The target is a STAS/SEC14 domain-containing protein from Comamonadaceae.

Target sequence: MTSHLFNPHGSALVELAPGMLIVHMHGDWNAEMRALIAAQMKEQVKALNAAGPWGIINHMHDTLVYGQDIYAQTRADYANRPAGSRLKAVAFVIAPHVEGASLLRSRFDTLLDSVIASRVFTDSQSAKDWIQTQLQLPDTAGPDAGN

Starting binder sequence: MSEEEEELERDFRVLLRVIRMNLEYIERLKKSGEVNPAEIERAEEEDLEHTLFVLRQYLEKVAARRR

Folding the sequences together gives this model.
């Protein structure tokens, strides 16, 4: 893992809401920034895990033109989430005006396949509604539990 | 220039930025001296796959405009 080799760039604002964490991303992120934000939200994640199933919304405000390391690191981080994690769903919010959305938005459609329930939206409210629906699903519902 | 032509030009510039960022990333990994050859090879393969993904998206948009 190479997430410590470069200075982090980009920025984020973390918003806590009932049953969800909303990460507002600005600028072009790298894997080092991802790691920094994960460390900064550690206590919020701990509280969410203690309270029940929860979801995360990654809201990309400016650009999807990232270093390629961010895609692999994002998938790996969700795949290797710690024991005791109750994270159930991951949404990506990408409005049409975001730089690179027309070429890169579909990269996110399959990013977390076989890892965790995930979906891409163009607006925040749709993502929040979808997260709430996911939080109501039973963990052991049939072979299609990842929907 | 039409809105669609402007979008395709912006998309082409995004493709070029992806290529440049990936090449710069690989160059920095090699210069760091801290990443073994197998990890560099894996990063190069991921860069190629990502570049090909973006190129395919761009070419599909060009083809769709011609339909």
């Amino acid at each position: 893992m190479t997430s410590h080799l470069f200075n982090p760039h980009g920025s984020a604002l973390v918003e806590l809401a009932p049953g969800m964490l909303i990460v507002h991303m600005h600028g072009d992120w790298n894997a080092e920034m991802r790691a920094l934000i994960a460390a900064q939200m550690k206590e919020q994640v701990k509280a969410l895990n203690a309270a029940g199933p929860w979801g995360i919304i990654n809201h990309m405000h400016d650009t999807l033109v990232y270093g390629q390391d961010i895609y692999a690191q994002t998938r790996a981080d969700y795949a290797n989430r710690p024991a005791g994690s109750r994270l159930k769903a991951v949404a990506f919010v990408i409005a049409p005006h975001v730089e690179g959305a027309s070429l890169l938005r579909s990269r996110f459609d399959t990013l977390l396949d076989s890892v965790i329930a995930s979906r891409v939206f163009t607006d925040s409210q749709s993502a929040k509604d979808w997260i709430q629906t996911q939080l109501q699903l039973p963990d052991t519902a049939g072979p299609d539990a990842g929907n | 220039m039409s809105e669609e032509e402007e979008e395709l030009e912006r998309d082409f510039r995004v493709l070029l930025r992806v290529i440049r960022m990936n090449l710069e990333y690989i160059e920095r990994l090699k210069k760091s001296g801290e990443v073994n050859p197998a990890e560099i090879e894996r990063a190069e393969e991921e860069d190629l796959e990502h570049t090909l993904f973006v190129l395919r998206q761009y070419l599909e948009k060009v083809a769709a405009r011609r339909r």

All structures and effects on binding described here are computed estimates, and none has been tested by experiment.

## Design 1: position 31

The first swap is K to A at position 31, in the binder's first helix, where the lysine has no lasting contact with the target. As a result of the swap, predicted affinity is neither gained nor lost, and the starting sequence remains the working design. The alanine makes no contact either, so the side chain probably matters little here. The binder's D47 loses its hydrogen bond to the target's Q68 at no evident cost.

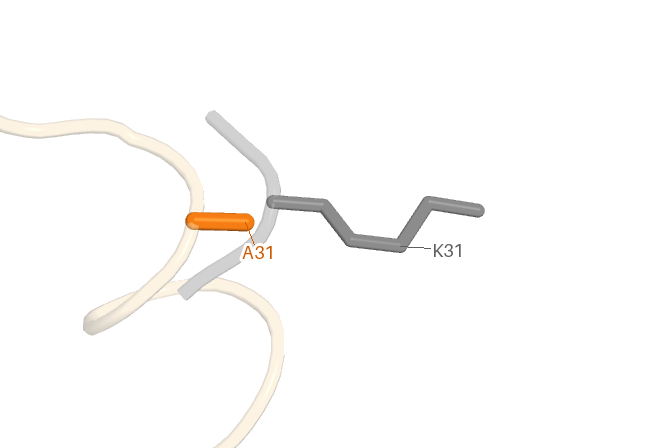
K to A at position 31, with no target residue near enough to draw; close-ups show the old side chain in gray, the new one in orange and target residues in blue. Dashes in these pictures mark polar contacts in a single prediction; the text follows the consensus of the predictions, so the two can differ.

## Design 2: position 58

This design swaps Y to N at position 58, in the second helix, where the tyrosine rests against the target's L103. For this binder, the swap is predicted to hinder binding severely, and it is dropped. The asparagine only grazes L103. Elsewhere, binder N22 gains a hydrogen bond to the backbone of target Q68, but binder D47 lets go of Q68 and binder L29 leaves target F6. A small polar amide is probably a poor substitute for an aromatic ring beside a leucine.

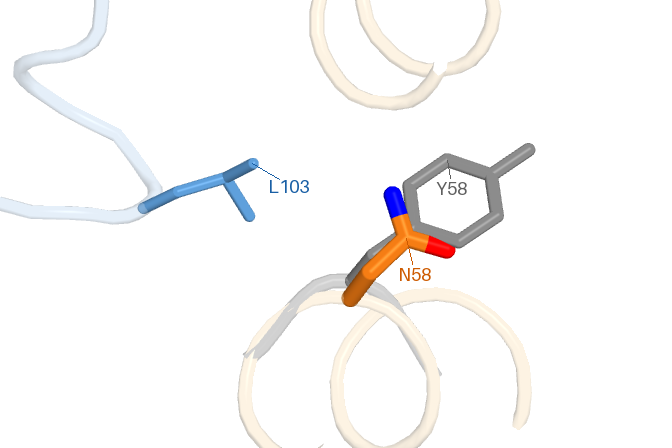
Y to N at position 58, shown with the target's L103.

## Design 3: position 28

The swap is R to Y at position 28, in the first helix, where the arginine lies against the target's F6. In this model, the swap appears to leave the binder better at binding the target, and this becomes the working design.

The tyrosine keeps the F6 contact, while binder Y25 and L29 give theirs up, and binder D47 loses its hydrogen bond to target Q68. Binder M21 and H50 now reach target G67, and binder N22 hydrogen-bonds to the Q68 backbone. An aromatic ring suits a phenylalanine partner, but the benefit may also come from this closer fit around G67.

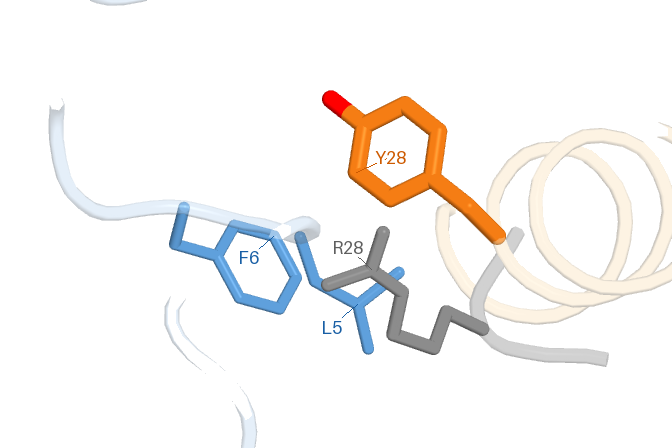
R to Y at position 28, shown with the target's L5 and F6.

## Design 4: position 24

Here the swap is E to N at position 24, a first-helix site that just brushes the target's L5. With the swap applied, predicted binding is about maintained, and the working design is unchanged. The asparagine has no stable contact, which suggests that neither the glutamate's charge nor its reach contributes much.

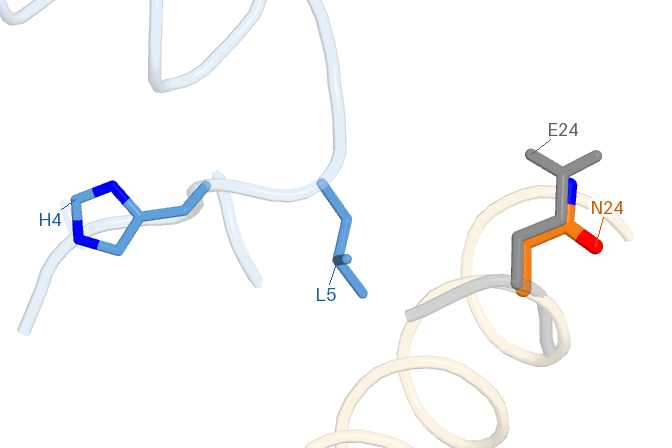
E to N at position 24, shown with the target's H4 and L5.

## Design 5: positions 28 and 50

This design combines Y to F at position 28 with H to T at position 50. Y28 touches the target's F6. H50, in the second helix, sits against target G67, Q68 and Y71 and hydrogen-bonds to R107 and the backbone of Y66. Under this variant, interaction with the target is expected to be disfavoured, so neither swap is kept.

F28 touches both L5 and F6, whereas T50 retains only the bond to R107. Binder V18 replaces V14 against target V65, and binder M21 and N22 lose their contacts with G67 and Q68, respectively. Threonine seems too short to bridge the target's loop and helix as histidine does, although the two swaps cannot be judged separately.

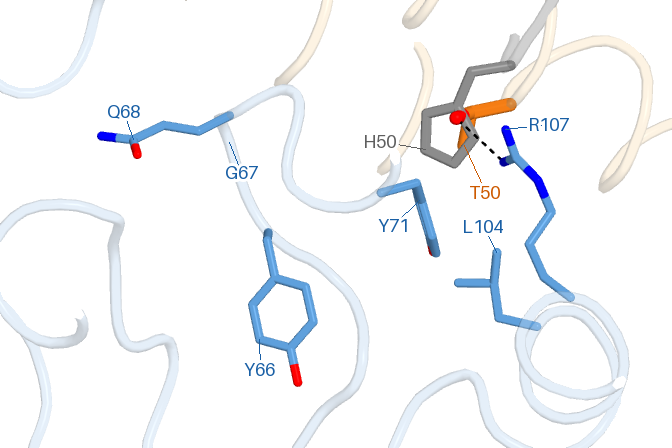
H to T at position 50, shown with the target's Y66, G67, Q68, Y71, L104 and R107.

## Design 6: position 61

The swap is K to L at position 61, late in the second helix, where the lysine touches and hydrogen-bonds to the target's S102. Benchmarked against the working design, the variant ranks higher for predicted binding and takes its place. The leucine gives up the hydrogen bond but lies against both S102 and its neighbour L103. Covering more of that nonpolar side chain is probably worth more than a polar bond that competes with water.

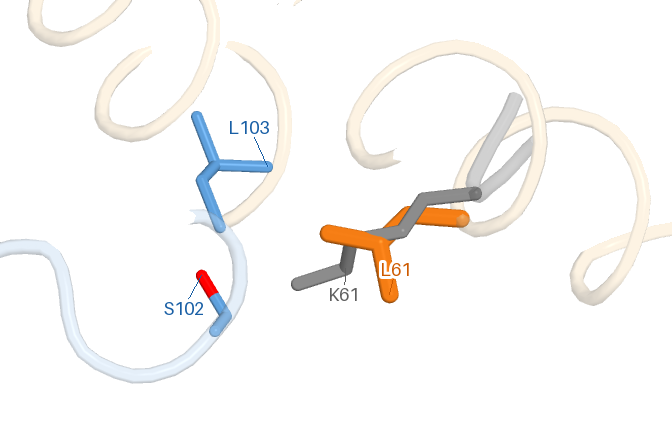
K to L at position 61, shown with the target's S102 and L103.

## Design 7: position 18

This design swaps V to L at position 18, in the first helix, where the valine lightly touches the target's V65, Y66 and L104. As a result of the swap, predicted affinity is lost to a degree, and the valine stays. The leucine makes firmer contact with Y66, but binder H50 loses its bond to the Y66 backbone and its contact with target G67. The extra bulk may push this loop away from the histidine.

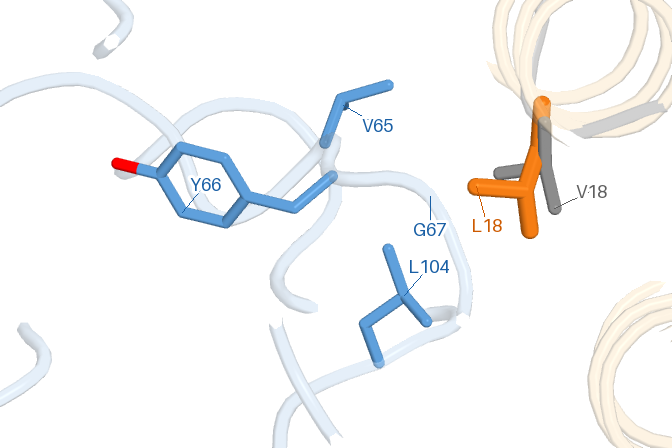
V to L at position 18, shown with the target's V65, Y66, G67 and L104.

## Design 8: positions 14 and 50

The swaps are V to M at position 14 and H to N at position 50. V14, in the first helix, nestles among the target's V65, G100 and L103, while H50 links the target's Y66–Q68 stretch to Y71 and R107. For this binder, the pair is predicted to hinder binding greatly and is discarded. The model finds no reliable placement for the binder, so new contacts cannot be assigned. Methionine may crowd the valine's niche, and asparagine lacks the histidine's ring, but either swap or both could be responsible.

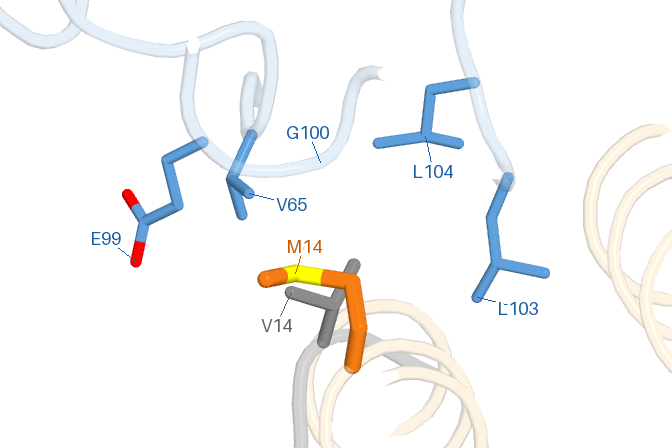
V to M at position 14, shown with the target's V65, E99, G100, L103 and L104.

## Design 9: position 25

Here the swap is Y to L at position 25, in the first helix, where the tyrosine leans on the target's D69. In this model, the swap appears to leave the binder much worse at binding the target, and it is not carried forward.

The leucine touches target Q68 as well as D69, and binder Y28 picks up target L5. However, binder M21 leaves G67, binder E46 leaves Q68, and binder H50 loses its bond to the Y66 backbone. A branched, wholly nonpolar side chain may fit this polar patch less well than a flat phenol ring, unsettling the neighbouring contacts.

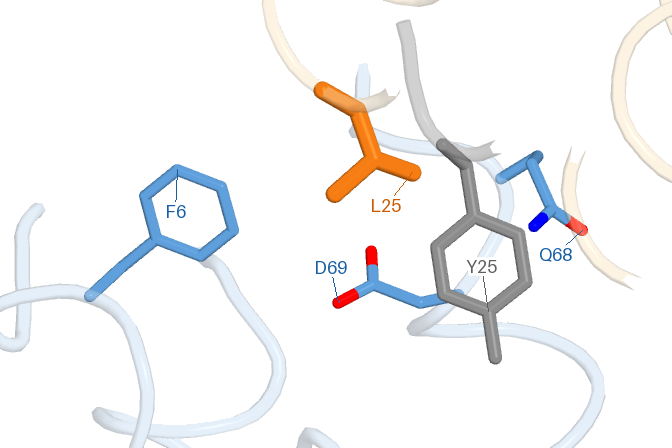
Y to L at position 25, shown with the target's F6, Q68 and D69.

## Design 10: positions 14 and 17

This design pairs V to R at position 14 with R to Y at position 17, both in the first helix. V14 contacts the target's V65, G100 and L103, and R17 lies along V65 and forms a salt bridge with target E99. With both swaps applied, binding is predicted to be sharply reduced, and the working design stands.

R14 touches V65 and takes over the salt bridge, while Y17 makes no lasting contact. The binder shifts: its D11 moves from L103 to G100, its L8 meets L103, and its M21 loses target V65 and Y66. Keeping the salt bridge is apparently not enough when the nonpolar fit around it is disturbed, though neither swap is tested alone.

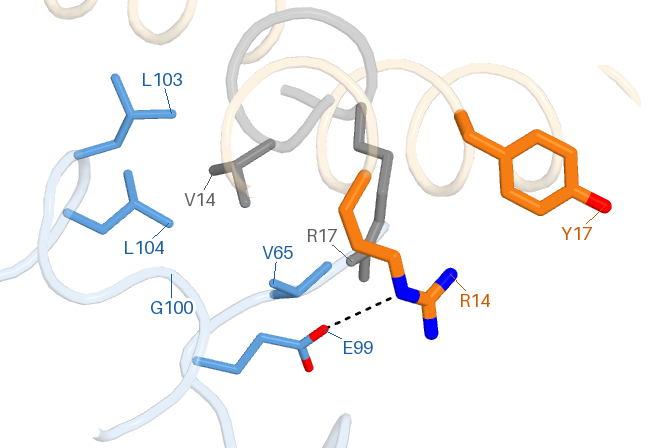
V to R at position 14 and R to Y at position 17, shown with the target's V65, E99, G100, L103 and L104.

## Design 11: positions 21 and 54

The swaps are M to I at position 21 and V to T at position 54. M21, in the first helix, stretches along the target's V65, Y66 and G67, and V54, in the second, meets target L103 and L104. Under this variant, the modelled interaction is disfavoured, and both swaps are set aside. I21 reaches only G67 and T54 only L103, although binder H50 adds packing against target R107. Isoleucine has less reach than methionine, and threonine puts a hydroxyl beside leucines, so both could plausibly contribute.

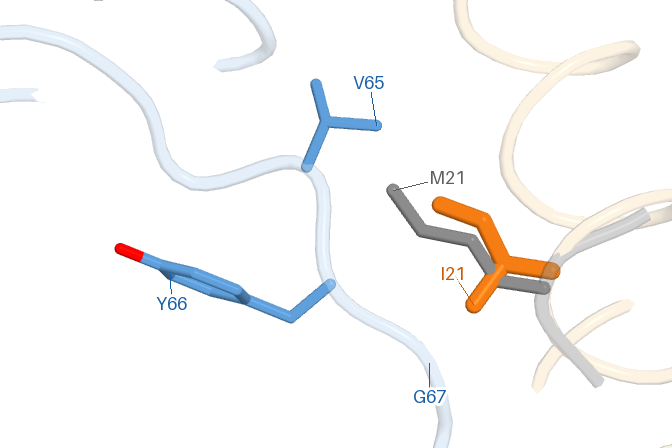
M to I at position 21, shown with the target's V65, Y66 and G67.

## Design 12: position 53

The swap is F to L at position 53, in the second helix, where the ring lies over the target's S106 and R107. Benchmarked against the working design, the variant ranks lower for predicted binding and is dropped. The leucine makes only glancing contact with R107. An aromatic face can pair favourably with an arginine, and the smaller leucine probably lacks both the shape and the reach to do so.

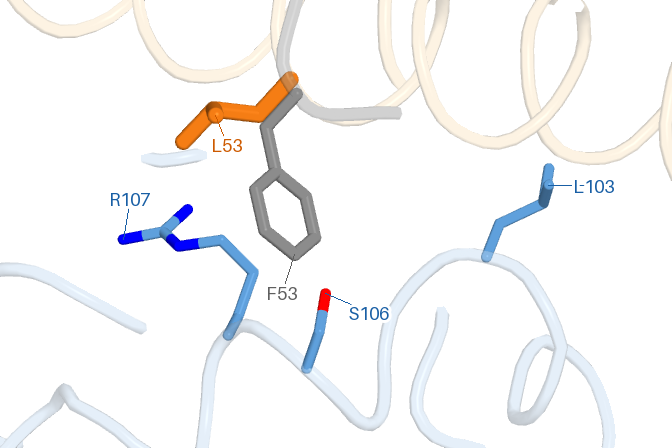
F to L at position 53, shown with the target's L103, S106 and R107.

## Design 13: position 57

This design swaps Q to E at position 57, a second-helix site in contact with the target's L103. As a result of the swap, essentially no predicted affinity is gained or lost, and the working design keeps its glutamine. The glutamate touches L103 too. The contact probably relies on the carbon stem common to both residues, leaving the charge at the tip unimportant.

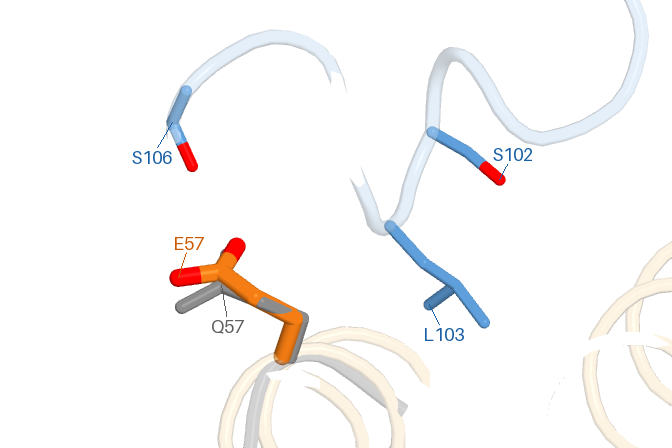
Q to E at position 57, shown with the target's S102, L103 and S106.

## Design 14: position 22

Here the swap is N to S at position 22, in the first helix, where the asparagine hydrogen-bonds to the backbone of the target's Q68. For this binder, the swap is predicted to hinder binding, and it is not adopted. The serine has no persistent contact with the target. Although it can form hydrogen bonds, it is probably too short to reach this one.

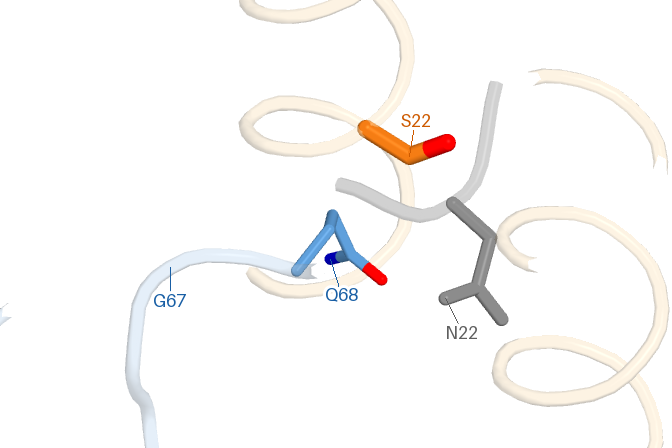
N to S at position 22, shown with the target's G67 and Q68.

## Design 15: positions 46 and 58

The swaps are E to N at position 46 and Y to H at position 58, both in the second helix. E46 rests on the target's Q68, and Y58 now only skims target L103. In this model, the pair appears to leave the binder far worse at binding the target, and it is discarded.

No dependable bound arrangement emerges, so the contacts offer no explanation. Together with design 2, the result hints that position 58 needs a large ring, perhaps partly to support the binder's own helices. The shorter side chain at position 46 may matter as well.

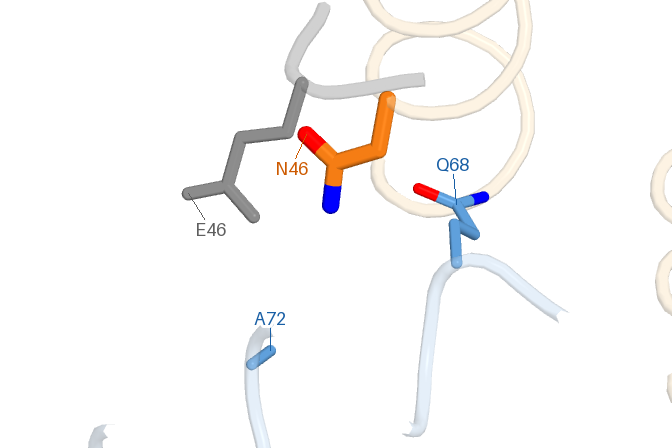
E to N at position 46, shown with the target's Q68 and A72.

## Design 16: position 54

This design swaps V to L at position 54, where the valine sits against the target's L103 and L104. With the swap applied, binding is expected to be reduced, so the valine is retained. The leucine touches the same residues, but binder H50, a helical turn away, gains a hydrogen bond to target Q68 while losing those to R107 and the Y66 backbone, along with its G67 contact. As at position 18, added bulk seems to dislodge the histidine. With design 11, this suggests a site suited to a side chain that is both small and nonpolar.

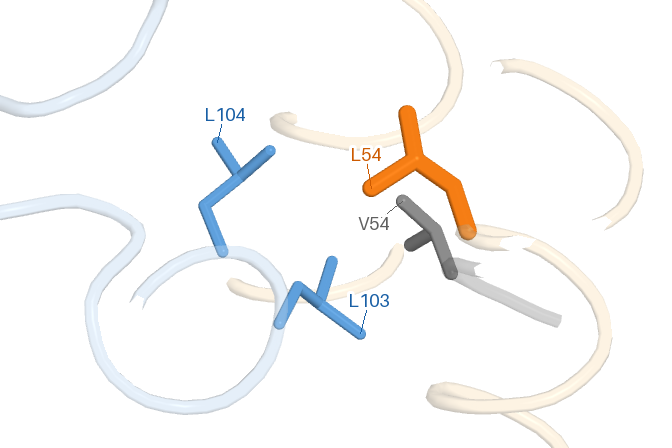
V to L at position 54, shown with the target's L103 and L104.

## Design 17: positions 47 and 51

The swaps are D to V at position 47 and T to D at position 51, both in the second helix. D47 has only a faint contact with the target's Q68, and T51 has no regular target contact. Under this variant, interaction with the target is predicted to be favoured, and it becomes the working design. V47 settles against Q68, while D51 stays clear of the target. Valine may cover the glutamine's carbon stem better than aspartate does, but an indirect effect of D51 cannot be excluded.

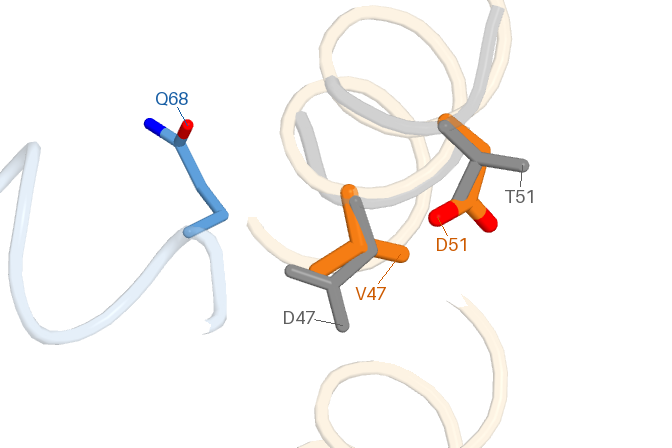
D to V at position 47 and T to D at position 51, shown with the target's Q68.

## The resulting binder

Design 17 is the best overall. It carries R to Y at position 28, K to L at position 61, D to V at position 47 and T to D at position 51. Its predicted binding is far better than that of the starting binder, and its interface is modelled with confidence.

Final binder sequence: MSEEEEELERDFRVLLRVIRMNLEYIEYLKKSGEVNPAEIERAEEEVLEHDLFVLRQYLELVAARRR

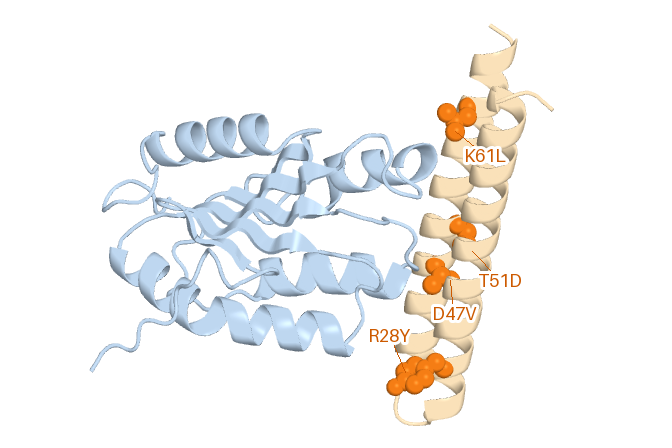
The final complex, with the target in pale blue, the binder in pale orange and the side chains that differ from the start as orange spheres.

## What the target wants

The predictions favour a binder that grips two neighbouring regions of the target: the V65–D69 stretch and the S102–R107 helix. Binder H50 bridges them, and every design that replaces it or breaks its bond to the Y66 backbone has weaker predicted binding, although the replacements all come with a second swap.

Along the V65–D69 stretch, the models favour a long, flexible M21, an N22 that reaches the Q68 backbone and an aromatic Y25 against D69. E46 and V47 flank target Q68, with V47 supported only in combination with D51. Binder R17 supplies a salt bridge to target E99. Tyrosine is preferred to arginine at position 28, though its contact with target F6 is no longer steady in the final model.

Around the target's L103, the preference is for nonpolar cover from binder V14, V54 and L61, with Y58 retained nearby and the ring of F53 over R107. Binder D11 and Q57 also touch L103 and hydrogen-bond to target S102 and S106, respectively.

The predictions argue against enlarging the valines at binder positions 18 and 54, and less directly at 14. They also argue against shortening N22 or removing the rings at positions 25, 53 and 58. Positions 24 and 31 tolerate the swaps tried, and position 57 accepts a negative charge.